How can a binder grip a surface where acids, arginines and aromatic rings lie side by side? Covering a ring tends to be favorable, but a charged or polar group that loses its water needs a new partner in just the right place. This is the problem posed to a nanobody by a patch of strands and loops on the protein with UniProt accession A3DCH1.

Target sequence: NDLLYERTFDEGLCFPWHTCEDSGGKCDFAVVDVPGEPGNKAFRLTVIDKGQNKWSVQMRHRGITLEQGHTYTVRFTIWSDKSCRVYAKIGQMGEPYTEYWNNNWNPFNLTPGQKLTVEQNFTMNYPTDDTCEFTFHLGGELAAGTPYYVYLDDVSLYDP

Starting nanobody: QLQLVESGGGLVQPGGSLRLSCEASGFTFSSGSMEWYRQAPGKQRELVAFIASSGTTTYADSVKGRFTISRDNAKNTVYLQMNSLRPEDTAIYYCAKDRPTPWGQAEYWGKGTPVTVSS

Structure prediction before any mutation:
């Protein structure tokens, strides 16, 4: 079963995906047609101001419970019209902000014109936690020259 | 110090309306997004409505068309207009705002305002 409520955006809906603007960060969002792919839609983040910190611009999905001992598959397709980085994580949405998956603390590099598809597994070794979110940080040093777009599509957090 | 104070909750019959307010202090309201969440007894706190600094909104399917989030930056206040209320909307409603920390952000919550929809 998949833990995400909205995964493909193909019906034109994005909830519960939303954004965060912090420490000077500014962004907006929409569900848009993918150029050259009729019928396919994606979540498009517009990065307007990168702000001071990596977390100053985010797109995120909350309402996630990770159960101890379960192994999850994280999958998403992400791309941008500019060369930028994205720090993706699944973890607590509040203190102490434990990160249960974060690609070993490494941001992903996005290259204009190339979709990046990520698929990884992780095991929840901590006690069951119902305060989790899947979030993408795009602010501060991660950002390209603003404004620009980042697209998310086919996003999944699967529990077999 | 940041504070969020919700008001406007109460008892209302099905089909009725309420307008919730959340007044913020201790920060510049226009600098970020604001959120409304709700928590029914025995359930997870869930996002209901979201408004970005630009005014762009998104809503849970269960409330779309019935609830409207809005903001008044001059008053440091965010609102949730709730129309056509149903018993399923019974919950404590919280407004929320992110704030920075050295490790990311913290969700900052008000104390909540209870809403009961009952005949």
């Amino acid at each position: 079963n998949d833990l995400l409520y909205e995964r493909t955006f193909d019906e034109g809906l994005c909830f519960p995906w939303h954004t965060c603007e912090d420490s000077g960060g500014k962004c907006d969002f929409a569900v848009v047609d993918v150029p050259g792919e009729p019928g396919n839609k994606a979540f498009r983040l517009t990065v307007i101001d990168k702000g001071q910190n990596k977390w100053s611009v985010q797109m995120r999905h909350r309402g996630i419970t990770l159960e101890q001992g379960h192994t999850y598959t994280v999958r998403f397709t992400i791309w941008s019209d500019k060369s930028c980085r994205v720090y993706a994580k699944i973890g607590q949405m509040g203190e102490p902000y434990t990160e249960y998956w974060n690609n070993n603390w490494n941001p992903f590099n996005l290259t204009p014109g190339q979709k990046l598809t990520v698929e990884q597994n992780f095991t929840m070794n901590y006690p069951t936690d119902d305060t989790c979110e899947f979030t993408f940080h795009l602010g501060g040093e991660l950002a390209a020259g603003t404004p620009y777009y980042v697209y998310l599509d086919d996003v999944s957090l699967y529990d077999p | 110090q940041l504070q969020l104070v919700e008001s406007g909750g109460g008892l209302v019959q099905p089909g009725g309306s309420l307008r919730l307010s959340c007044e913020a202090s201790g920060f510049t309201f226009s600098s970020g997004s604001m959120e409304w969440y709700r928590q029914a007894p025995g359930k997870q706190r869930e996002l209901v409505a979201f408004i970005a600094s630009s005014g762009t909104t998104t809503y849970a399917d269960s409330v779309k068309g019935r609830f409207t989030i809005s903001r008044d930056n001059a008053k440091n206040t965010v609102y949730l207009q709730m129309n056509s209320l149903r018993p399923e909307d019974t919950a404590i409603y919280y407004c929320a705002k992110d704030r920075p920390t050295p490790w990311g952000q913290a969700e900052y919550w008000g104390k909540g305002t209870p809403v009961t929809v009952s005949s």

None of these binders has been made or assayed; structures and outcomes alike are predictions. Numbering runs sequentially along each chain, without an antibody scheme. Each design is compared with the reference, the best design so far.

Q: What does Thr56Asp, in the binder's CDR2, do to the starting design?

A: Predicted affinity falls sharply. Thr56 hydrogen-bonds to target Asp28 and rests against target Phe29, whereas the mutant cannot be placed reliably. Aspartate probably sets one negative charge against another, while also giving up the methyl group that suits a ring.

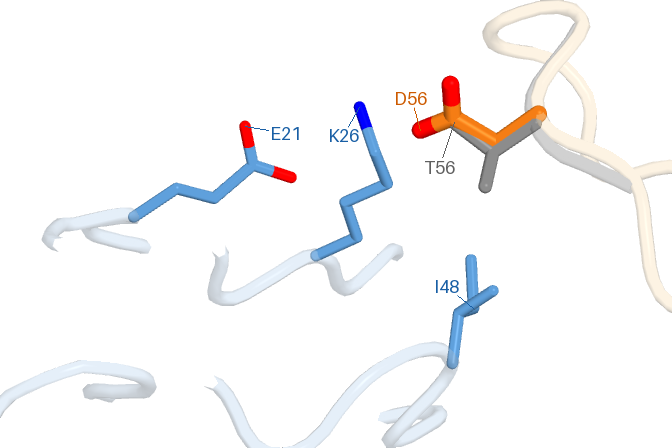
Thr56Asp, with the old binder overlaid on the new pose, shows the old side chain in gray, the new in orange, and target Glu21, Lys26 and Ile48 in blue. Only one of the repeated predictions is pictured each time, with dashes for its possible hydrogen bonds; only those that persist from model to model count as bonds in the text.

Q: How does Pro100Ala, in CDR3, compare?

A: It ranks about level, so the reference stays. Proline's packing against target Asp22 gives way to a backbone hydrogen bond with it. The backbones of binder Ser30 and Ser31 also reach target Lys26, and that of binder Glu107 reaches target Tyr97, with no net benefit. The proline ring appears dispensable.

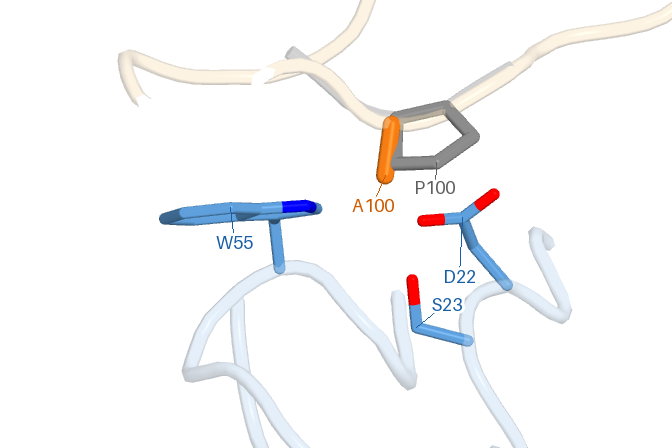
Pro100Ala is shown with target Asp22, Ser23 and Trp55.

Q: And Pro100Arg at the same position?

A: This design ranks lower. Arginine might seem a natural partner for target Asp22, which proline touches, but no dependable pose emerges. Its length may be hard to accommodate.

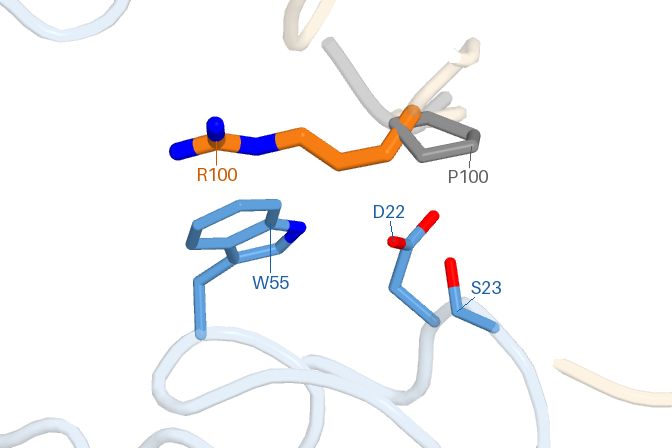
Pro100Arg appears beside target Asp22, Ser23 and Trp55.

Q: What about Pro100Ser?

A: Predicted affinity rises, and this design becomes the reference. Where proline simply leans on target Asp22, serine bonds to it through the backbone and adds hydrogen bonds to target Asp22, Ser23, Asn53 and Trp55. A small hydroxyl that both donates and accepts seems well matched to these loop residues. Nearby, a backbone bond to target Tyr97 passes from binder Ala106 to Glu107.

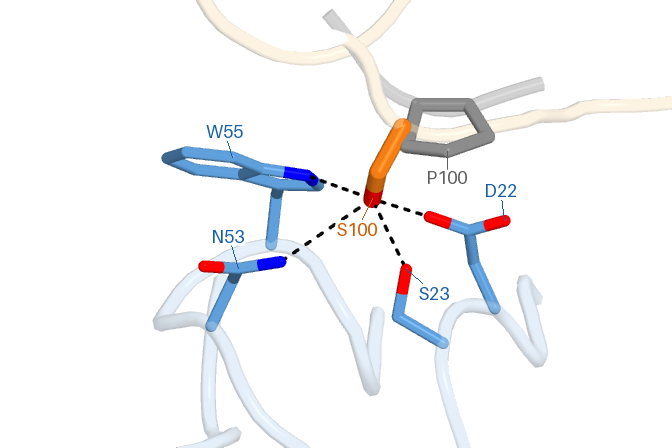
Pro100Ser is drawn with target Asp22, Ser23, Asn53 and Trp55.

Q: With Ser100 in place, what follows from Thr101Met next door?

A: The design ranks far worse. Thr101 has no lasting target contact, while methionine lies against target Tyr97 and makes a backbone bond to target Trp55. Other contacts appear too, but the binder's framework loses the hydrogen bonds from Tyr37 to target Arg62 and from Gln44 to target Asp130, along with Leu47's packing on target His18. The local gain may come at the price of shifting the whole binder.

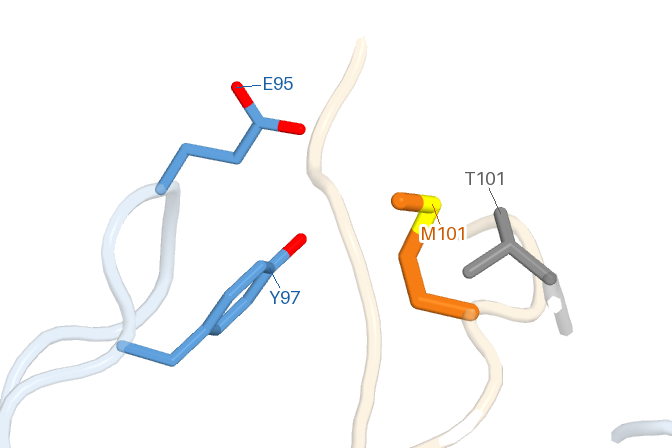
Thr101Met is shown with target Glu95 and Tyr97.

Q: Farther along CDR3, how does Ala106Leu fare?

A: Predicted affinity falls. Alanine only grazes target Tyr97, whereas leucine reaches target Glu95. Binder Gln44 gains contacts, and binder Asp98 loses its salt bridge to target Arg62. The added bulk may disturb how the loop sits.

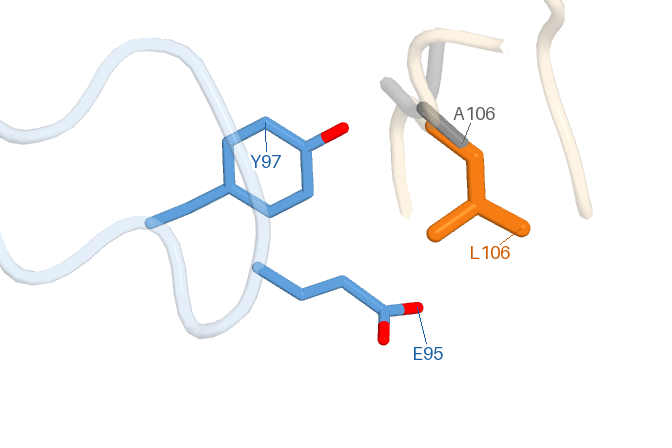
Ala106Leu appears with target Glu95 and Tyr97.

Q: How does Ala106Gly fare?

A: It ranks far higher and is carried forward. Glycine still only grazes target Tyr97, but binder Gln105 now packs against that ring, and binder Asp61 against target Tyr5. Binder Glu107 loses its backbone bond to target Tyr97. The salt bridge lost with leucine goes here too, so it cannot explain their opposite outcomes. The order of glycine, alanine, leucine suggests that the loop benefits from less bulk or more backbone freedom.

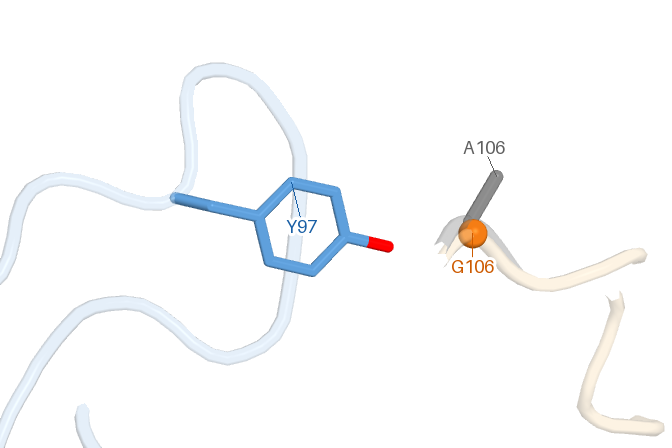
Ala106Gly is drawn beside target Tyr97.

Q: The reference now carries Pro100Ser + Ala106Gly. What does Ser100Ile do?

A: Predicted affinity falls steeply. Serine's hydrogen bonds vanish, and isoleucine merely brushes target Ser23. New backbone bonds from binder Ser33 and Arg99 to the target do not compensate. A branched hydrocarbon presumably leaves serine's polar partners unsatisfied.

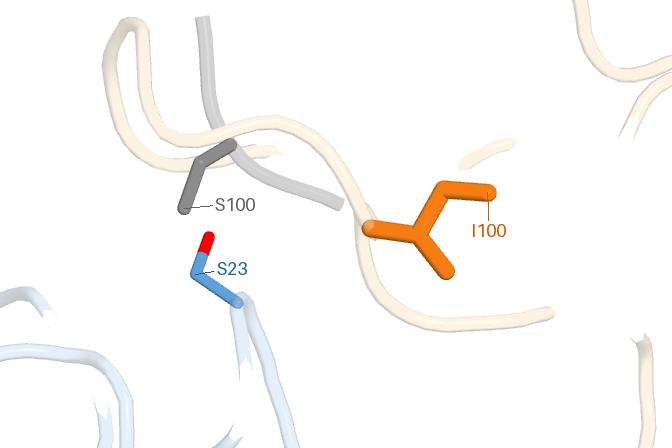
Ser100Ile is shown near target Ser23, with the old binder overlaid on the new pose.

Q: Back in CDR2, what is the effect of Ala52Thr?

A: The design ranks far lower. Alanine sits in light contact with target Glu21, Asp28 and Phe29, and with threonine the complex has no trustworthy pose. The space may be too narrow for a branched side chain.

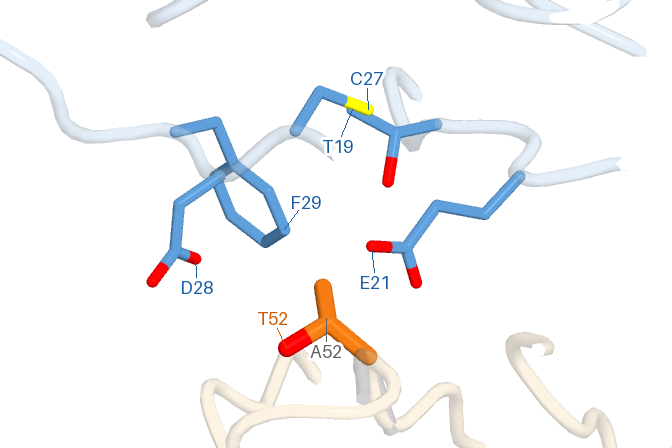
Ala52Thr appears with target Thr19, Glu21, Cys27, Asp28 and Phe29.

Q: What if the mutation is Ala52His?

A: Again the ranking is far worse. Alanine's light contacts give way to an uncertain placement, consistent with a ring being too large for this spot.

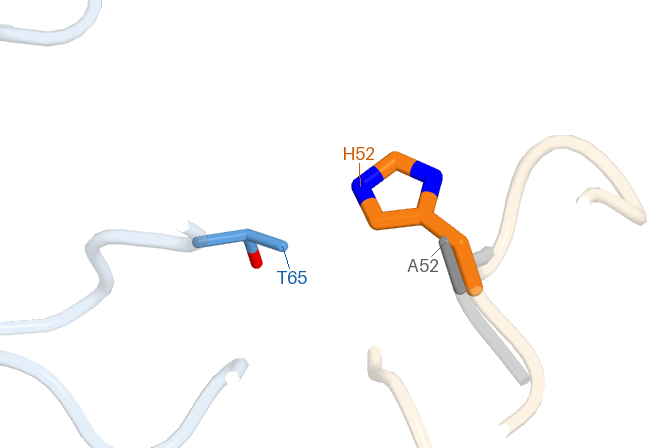
Ala52His is shown with target Thr65, with the old binder overlaid on the new pose.

Q: And Ala52Ser?

A: Predicted affinity rises slightly, and serine joins the reference. It hydrogen-bonds to target Asp28, which alanine hardly touches. However, binder Ser54 loses its own bond to that acid, and binder Asp61 stops packing on target Tyr5. An unbranched hydroxyl seems to fit, and the exchange of partners may explain why the gain is small.

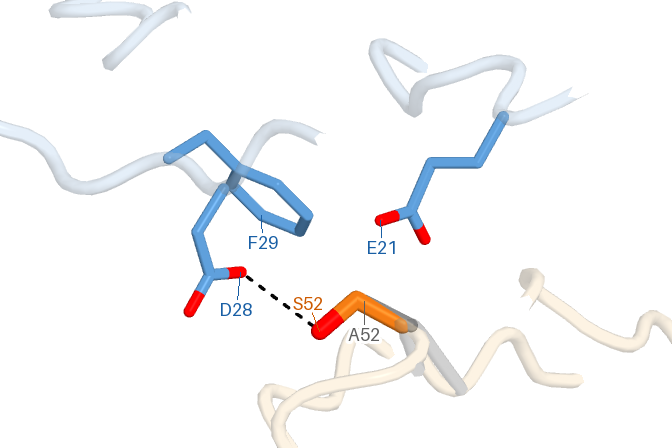
Ala52Ser is drawn with target Glu21, Asp28 and Phe29.

Q: What happens with Gln105Phe in CDR3?

A: There is a large fall in predicted affinity. Glutamine lies against target Trp55 and Tyr97. Phenylalanine contacts target Trp55, Gln58 and Arg60, and bonds to target Tyr97 through its backbone. Elsewhere, alongside some gains, binder Ser100 loses a hydrogen bond to target Asp22 and binder Trp109 leaves target Met93. These mixed changes do not readily explain so large a drop.

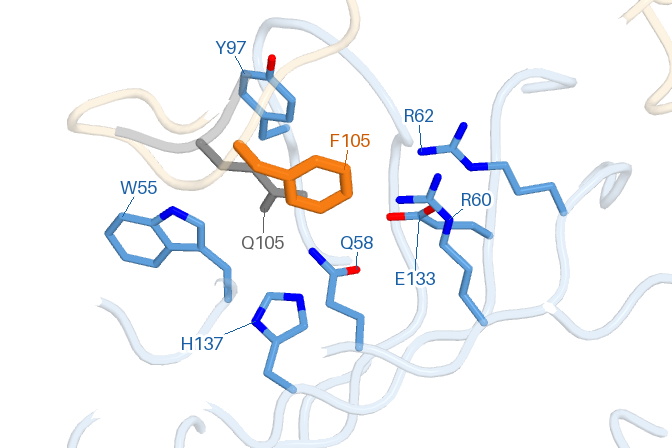
Gln105Phe appears among target residues including Trp55, Gln58, Arg60 and Tyr97.

Q: In CDR1, how does Ser33His compare?

A: It ranks far below the reference. Serine just reaches the target strand at Thr19, Cys20 and Glu21, while the histidine design finds no convincing pose. Crowding against that strand is a plausible cause.

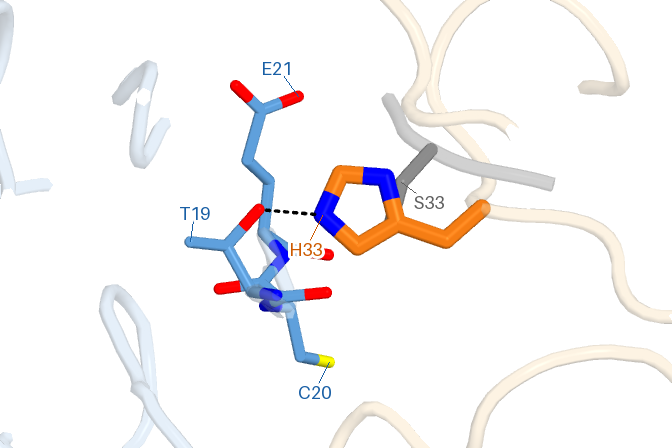
Ser33His is shown with target Thr19, Cys20 and Glu21.

Q: What does Tyr59Phe do in CDR2?

A: Predicted affinity is essentially unchanged, and tyrosine stays. Either ring only skims target Phe15, so the hydroxyl seems to contribute little.

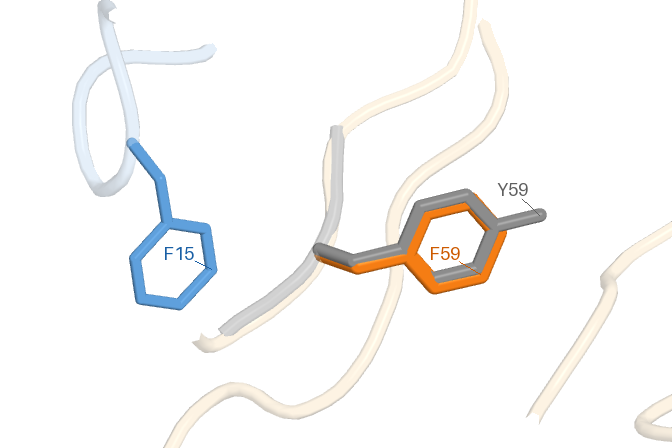
Tyr59Phe is drawn beside target Phe15.

The best design is Ala52Ser + Pro100Ser + Ala106Gly, which ranks far higher than the start and has a confidently predicted interface.

Its sequence: QLQLVESGGGLVQPGGSLRLSCEASGFTFSSGSMEWYRQAPGKQRELVAFISSSGTTTYADSVKGRFTISRDNAKNTVYLQMNSLRPEDTAIYYCAKDRSTPWGQGEYWGKGTPVTVSS

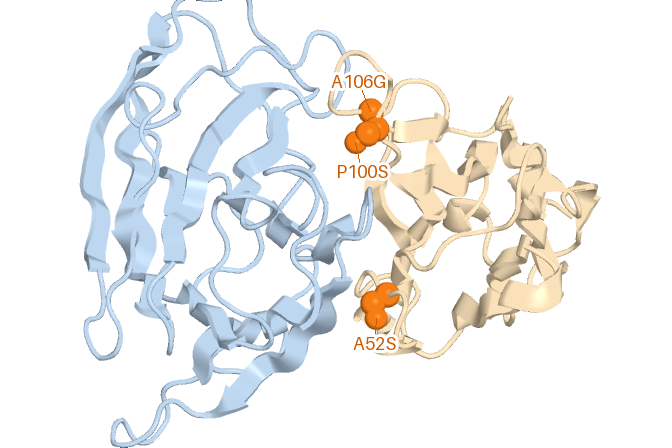
The whole final complex shows the target in pale blue and the binder in pale orange, with side chains that differ from the start as orange spheres.

What, then, does this target want? The predictions favor a binder that meets target Arg60 and Arg62 with acids, here Glu35, Asp98 and Glu107, helped by Tyr37. Binder Leu47, Phe50, Thr58 and Ala60 cover the patch around target Phe15, His18 and Phe29. These contacts are modelled, but no mutation here tests them directly.

Opposite the target's acids, the predictions favor small hydroxyl side chains: binder Ser52 and Thr56 at target Asp28, binder Ser53 at target Glu21, and binder Ser100 at target Asp22 and its polar neighbors. In CDR3 they also prefer glycine at 106, glutamine over phenylalanine at 105, and threonine over methionine at 101. They disfavor an acid at binder position 56, branching at 52, and bulky residues at 33, 52, 100 and 106. On this surface, a larger side chain can add contacts and still lower predicted affinity.